# Fitting a minibinder to SdhE

The surface this binder covers is an exposed tryptophan surrounded by arginines, spread across helices and loops. It belongs to the FAD assembly factor SdhE from Chromatiales.

Target sequence: MSRSSFREKERLQWQCRRGMLELDCLLRRFLDEQYELLSEELQARFRRLLREADPHIYQWLLTAPEEVPEQYVELIRAIRAET

Starting 94-residue minibinder: SRIIRLLERIIKRLEKLGGGMKKALKEAKKLLRAVKNGEVKTKKDAVELFRELANELGDADVDDEELFDNVNKLQERIFSVKDSDNYHEKILNQ

This is the structural model for those sequences.
Amino acid sequence: MSRSSFREKERLQWQCRRGMLELDCLLRRFLDEQYELLSEELQARFRRLLREADPHIYQWLLTAPEEVPEQYVELIRAIRAET
Amino acid sequence: SRIIRLLERIIKRLEKLGGGMKKALKEAKKLLRAVKNGEVKTKKDAVELFRELANELGDADVDDEELFDNVNKLQERIFSVKDSDNYHEKILNQ
């Protein structure tokens, strides 16, 4: 049923740390402030996004948002709206 | 090396927790070997290996206070080291 726990957010924090200051701050802030407000579908997309390669996440969030895969468009817009 | 001691503690705890931790244990051992063997040559290498461990801990839905404490400490020590030509030596001194 619910697999969610307050520890889920703490586990996701490990995955948000990419070693790039701008990206790390953006992902951590979104995790802390917005993740729990997302629909289950968007939460799952965020968890999948965190499994993507760093150059892709960097590209989609910071340098070339026009290249965002369709599955991530809504999510990337939400993350970018915080900046 | 504190990083090696943290990884050894993480591995021991994963072994004690058992069956659901097999993939995370594999990744923790991989990271330990890479650190010991000087294979973590750049910060990118460290980040990628740590992320593989973090992904498996997430998939296992880990909820163990000792693991959280040690993994948090491991992350901070690895990521505090500046990238450099001798990154592998610096990470051993952490």
């Amino acid at each position: 049923m619910s697999r969610s726990s307050f520890r889920e957010k703490e586990r996701l924090q490990w995955q948000c740390r990419r070693g790039m200051l701008e990206l790390d701050c953006l992902l951590r802030r979104f995790l802390d402030e917005q993740y729990e407000l997302l629909s289950e579908e968007l939460q799952a997309r965020f968890r999948r996004l965190l499994r993507e390669a760093d150059p892709h996440i960097y590209q989609w969030l910071l340098t070339a948002p026009e290249e965002v895969p369709e599955q991530y468009v809504e999510l990337i817009r939400a993350i970018r709206a915080e900046t | 090396s504190r990083i090696i001691r943290l990884l050894e503690r993480i591995i021991k705890r994963l072994e004690k927790l058992g069956g659901g931790m097999k993939k995370a244990l594999k990744e923790a051992k991989k990271l330990l070997r890479a650190v010991k063997n000087g294979e973590v040559k750049t910060k990118k290498d460290a980040v990628e290996l740590f992320r593989e461990l973090a992904n498996e801990l997430g998939d296992a839905d880990v909820d163990d206070e000792e693991l959280f404490d040690n993994v948090n400490k491991l992350q901070e020590r690895i990521f505090s080291v500046k990238d450099s030509d001798n990154y592998h030596e610096k990470i051993l001194n952490q």

Binder helices 3 and 4 and their connecting loop surround the target's Trp14 and reach its Arg7, Arg11, Arg17, Arg18 and Arg51. Each variant mutates the reference, the best binder so far. All structures and binding outcomes here are predictions, with no affinity measurements behind them.

## 1. What does D61L+E65H+F68R+E76D do?

Prediction: Binding is reduced. In helix 4, binder Phe68 lies against target Arg7, Glu10, Arg11 and Trp14, whereas arginine only grazes Trp14. In the loop, Leu61 trades a salt bridge to target Arg11 for contact with Trp14. Either change could hurt, but the whole pose also shifts.

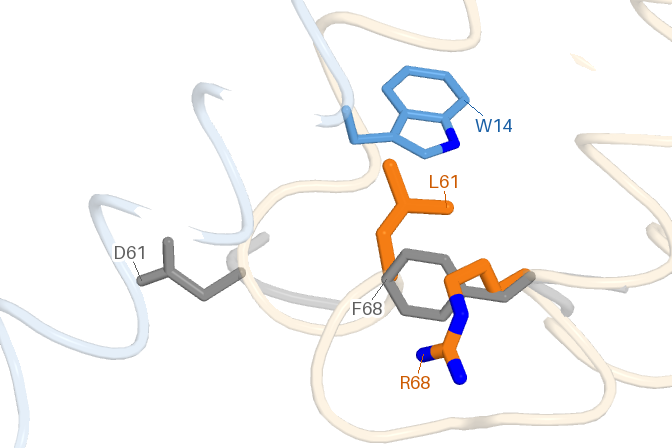
F68R and D61L near target Trp14, with the old binder overlaid on the new pose; old side chains are gray, new ones orange and target residues blue. These views use one predicted model apiece and draw its polar contacts as dashes; a bond that most other predictions lack is treated as absent in the text.

## 2. How does A60V fare?

Prediction: Binding is improved. This loop alanine has no stable contact, and valine only brushes target Arg11. The branched side chain may instead reshape the loop: a backbone hydrogen bond to target Arg11 moves from binder Val62 to Gly58, and binder Asp63 reaches target Phe6. A60V is carried forward.

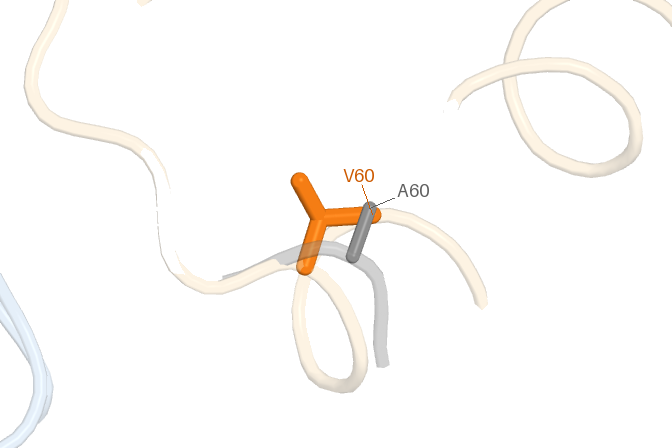
A60V, with no target residue close enough to draw.

## 3. What about D59E+F68M+K82E?

Prediction: This is expected to be a weaker binder. Glu59 keeps the salt bridge to target Arg51, and position 82 stays off the interface. Met68 loses phenylalanine's contact with target Arg11, suggesting that a flat ring fills this site better than a flexible chain.

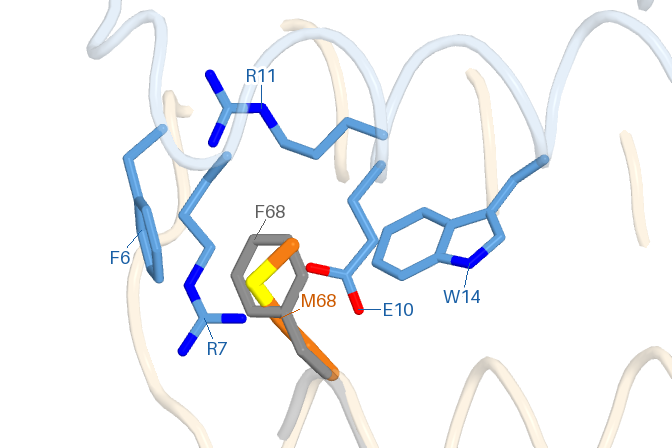
F68M among target Phe6, Arg7, Glu10, Arg11 and Trp14.

## 4. What follows from K44R+V47I+R51Q?

Prediction: A gain, making this the reference. In helix 3, Arg44 adds contacts the lysine lacks, bonding to the target's Arg18 backbone and pairing with its Asp54. Ile47, like valine, rests against target Arg18. Gln51 gives up its predecessor's Asp54 salt bridge but bonds to the target's Gln15 backbone. Together, the mutations may preserve a charge pair while easing repulsion between binder Arg51 and target Arg18.

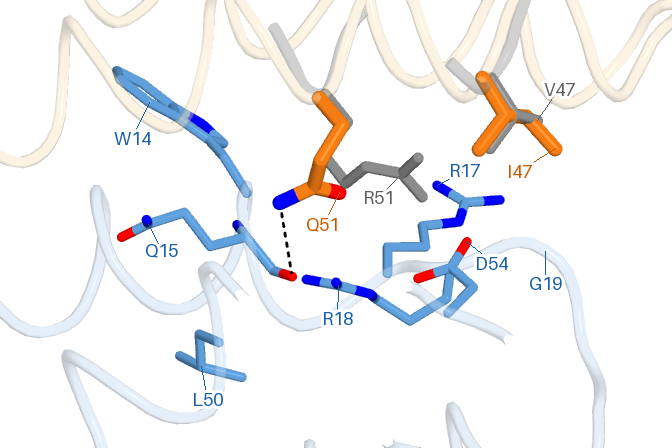
R51Q and V47I near target Gln15, Arg18 and Asp54.

## 5. Does E27A+D59E+N72T+I78L change binding?

Prediction: The combination is expected to hurt. Glu59 still pairs with target Arg51, Thr72 keeps the hydrogen bond to target Trp14, and positions 27 and 78 make no lasting contact. Polar links to target Arg11 and Gln15 disappear elsewhere, but the mutated residues' own contacts do not explain the loss.

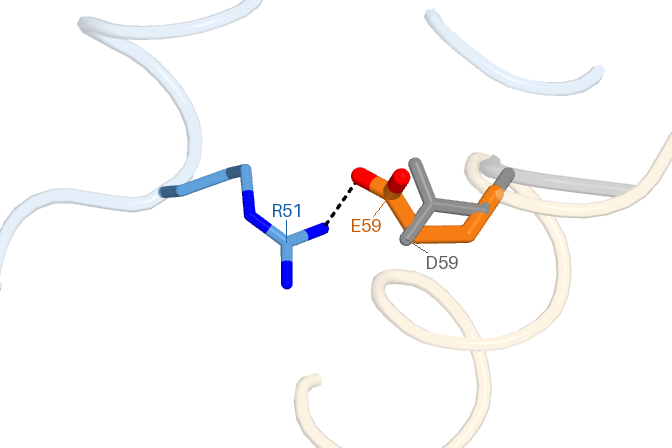
D59E beside target Arg51.

## 6. What does E76D do alone?

Prediction: Binding is essentially unchanged, and the reference stays. The shorter acid in helix 4 still forms a salt bridge with target Arg17, so either length appears to serve.

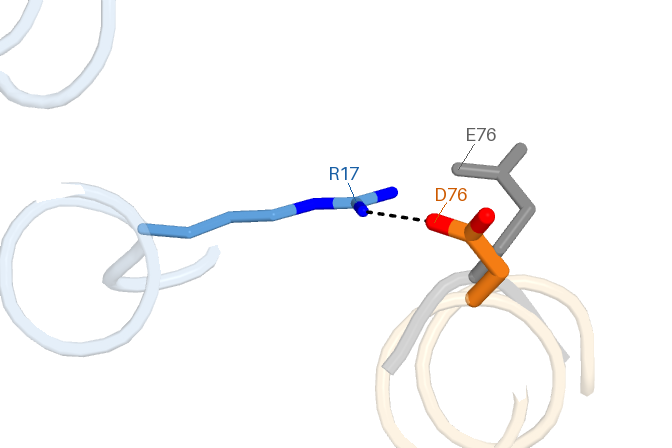
E76D beside target Arg17.

## 7. How does D59W+V60Q+D63M+N72V compare?

Prediction: A large loss, with no reliable pose to inspect. The mutations remove the acids that pair with target Arg51 and Arg7, along with the side chain that hydrogen-bonds to its Trp14. Stripping polar partners from such a positive surface is a plausible cause.

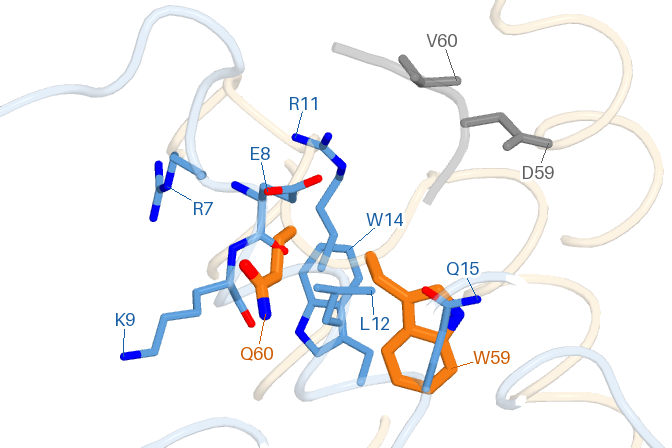
V60Q and D59W overlaid on the earlier pose, near target Arg7, Arg11, Trp14 and Gln15.

## 8. What happens with N55T+Q75M+F79D?

Prediction: Binding is sharply reduced. Thr55 loses asparagine's hydrogen bonds to target Gln15 and Arg51. In helix 4, Met75 still touches target Trp14 but cannot replace glutamine's bond to its backbone. Asp79 gains a salt bridge to target Arg17 while giving up phenylalanine's contact with Gly19. One new charge pair apparently cannot offset these losses.

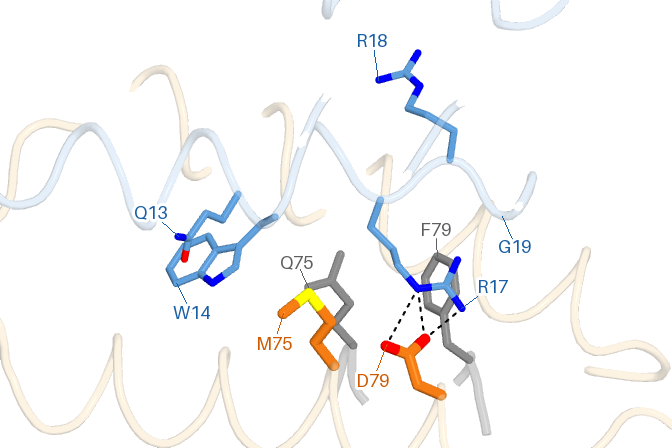
Q75M and F79D near target Trp14, Arg17 and Gly19.

## 9. What does F68R do by itself?

Prediction: A much weaker binder is expected. Arg68 forms a salt bridge with target Glu10, but loses the ring's packing against target Arg7 and Arg11 and brings positive charge near Arg7. This single mutation shows that the position matters, probably through both packing and charge.

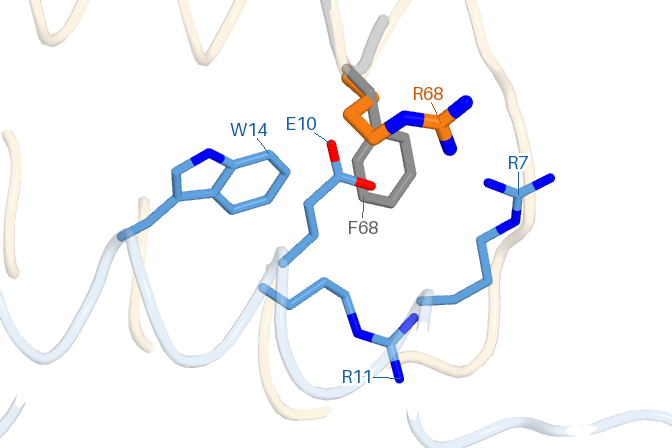
F68R among target Arg7, Glu10, Arg11 and Trp14.

## 10. Where does G58N+D59E+V62Y+N72T lead?

Prediction: Binding is improved, and all four mutations are carried forward. Near the end of helix 3, Gly58 offers only a backbone bond to target Arg11; asparagine packs against and hydrogen-bonds to both Arg11 and Gln15. In the loop, Val62 just grazes target Phe6, while tyrosine lies against Phe6 and Arg11 and bonds to the latter.

D59E and N72T largely preserve existing contacts and also appear in variant 5, so Asn58 and Tyr62 are the likelier contributors, though neither is tested alone.

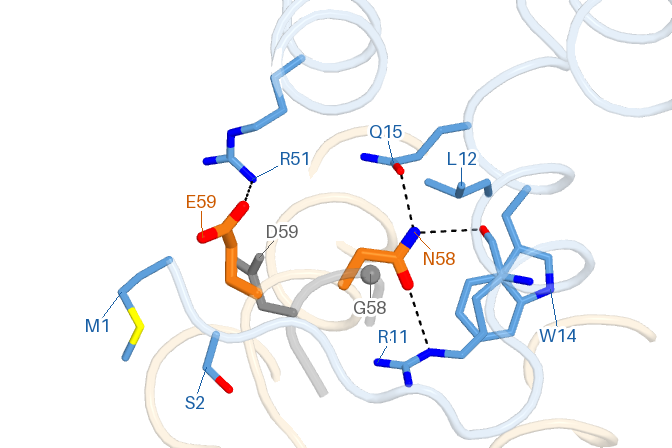
G58N and D59E near target Arg11, Gln15 and Arg51.

## 11. What is the effect of Q51R+Y62I+T72D?

Prediction: A large loss. Binder Arg51 regains its salt bridge to target Asp54 but again sits near the positive Arg18. Ile62 loses tyrosine's hydrogen bond and scarcely reaches target Phe6 and Arg11. Asp72 still bonds to target Trp14. Repulsion and looser loop packing may both contribute, and a cost from the new acid cannot be excluded.

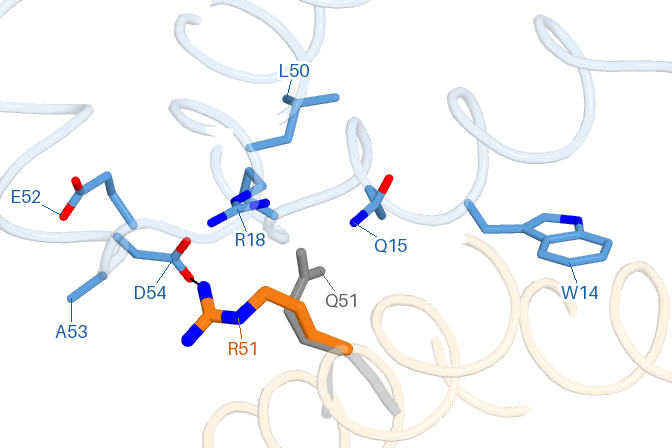
Q51R near target Arg18, Leu50 and Asp54.

## 12. How does Q51S+V60W+T72V fare?

Prediction: Binding is greatly reduced. Ser51 loses glutamine's bond to the target's Leu50 backbone, while Trp60 keeps the backbone bond to target Arg11. Val72 resembles threonine in shape but lacks its hydroxyl, so it touches target Trp14 without a hydrogen bond. Valine also occupies this position in variant 7, making it a suspect, though never an isolated one.

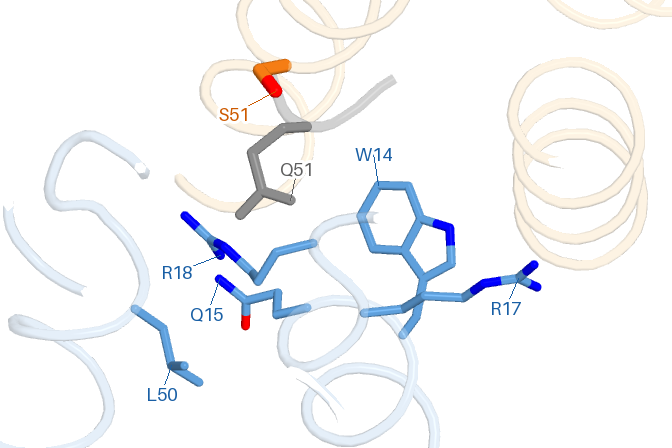
Q51S near target Gln15, Arg18 and Leu50.

## 13. Does T72S make a difference?

Prediction: Binding stays about level, and Thr72 is retained. Serine drops the methyl group but keeps the hydroxyl and its bond to target Trp14. This supports the idea that hydrogen bonding matters more here than bulk.

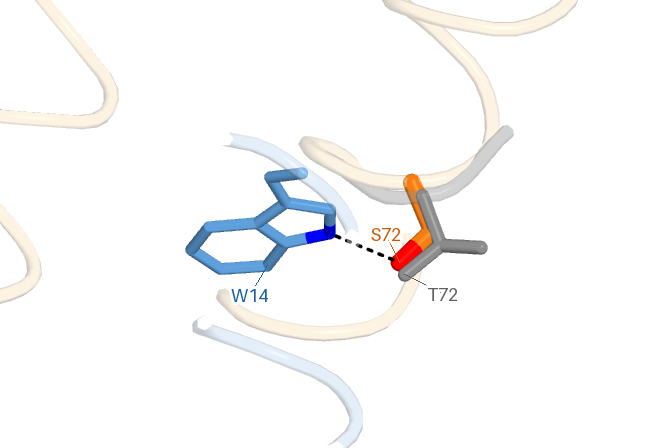
T72S beside target Trp14.

## 14. What about Q51W?

Prediction: No appreciable change, so Gln51 stays. Tryptophan keeps the bond to the target's Leu50 backbone and adds packing against its Arg18, Arg51 and Glu52. There seems to be room for a large neutral residue, though the contacts do not explain why the extra packing earns nothing.

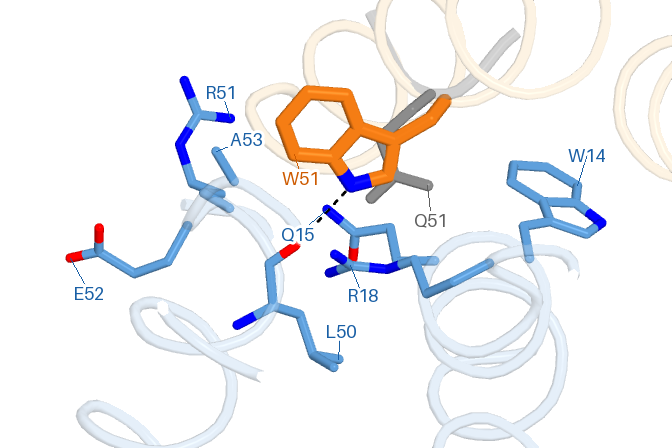
Q51W near target Arg18, Leu50, Arg51 and Glu52.

## 15. What comes of N55Y+L57Y+V60Q+Y62F?

Prediction: These mutations are expected to weaken binding. Tyr55 still touches target Arg51 but loses asparagine's hydrogen bonds. Tyr57 adds packing against target Arg11, yet binder positions 57, 60 and 62 all stop hydrogen-bonding to that arginine. Added aromatic surface seems a poor substitute for this polar network.

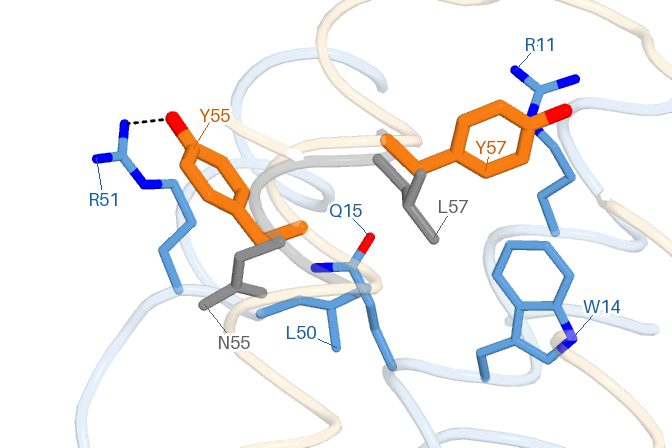
N55Y and L57Y near target Arg11, Trp14, Gln15 and Arg51.

## 16. What does N58Q+Y62L+Q75E+F79Q do?

Prediction: Binding falls steeply, and the binder cannot be placed with confidence. In the reference, Asn58 and Tyr62 hold target Arg11, while Gln75 and Phe79 cover target Arg17. Disturbing both patches and removing two rings may be too much, but the new contacts are unknown.

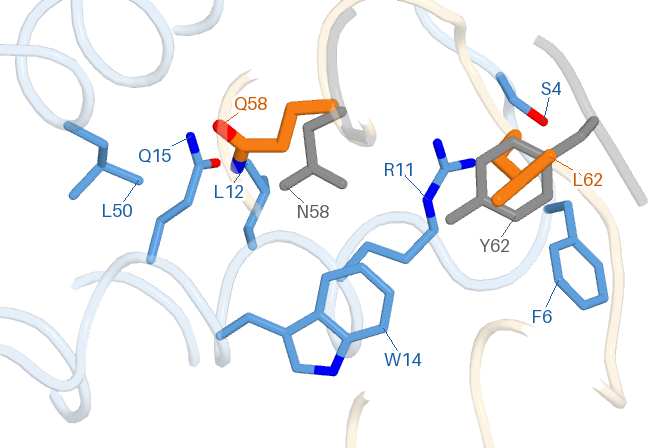
N58Q and Y62L overlaid on the earlier pose, near target Phe6, Arg11 and Gln15.

## The resulting design

Variant 10 is the overall best, carrying K44R+V47I+R51Q+G58N+D59E+A60V+V62Y+N72T. It is predicted to bind far better than the starting design, with a confidently modelled interface.

Final sequence: SRIIRLLERIIKRLEKLGGGMKKALKEAKKLLRAVKNGEVKTKRDAIELFQELANELNEVDYDDEELFDNVTKLQERIFSVKDSDNYHEKILNQ

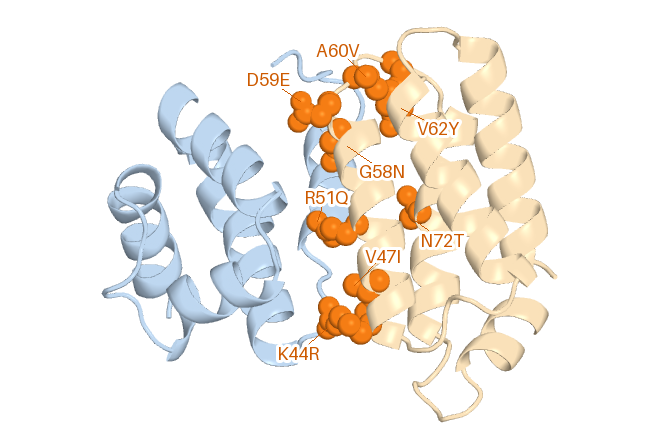
The final complex, with the target pale blue, the binder pale orange and mutated side chains as orange spheres.

## What SdhE wants from a binder

The predictions favor enclosing target Trp14 with nonpolar binder residues: Phe50, Ala54, Leu57, Phe68 and Val71. Beside them belong a small hydrogen-bonding side chain at 72, such as threonine or serine, and Gln75, which reaches the target backbone.

Around that core, the favored binder engages the target's arginines: Asn58 and Tyr62 meet Arg11, Asn55 and an acid at 59 meet Arg51, and Phe79 covers Arg17. Near target Arg18, the preferred arrangement is glutamine or tryptophan at binder position 51, with binder Arg44 pairing with target Asp54.

The clearest thing to avoid is arginine at binder position 68. Combined mutations also argue, less directly, against arginine at 51, valine at 72, and giving up the hydrogen bonds at 55, 62 and 75.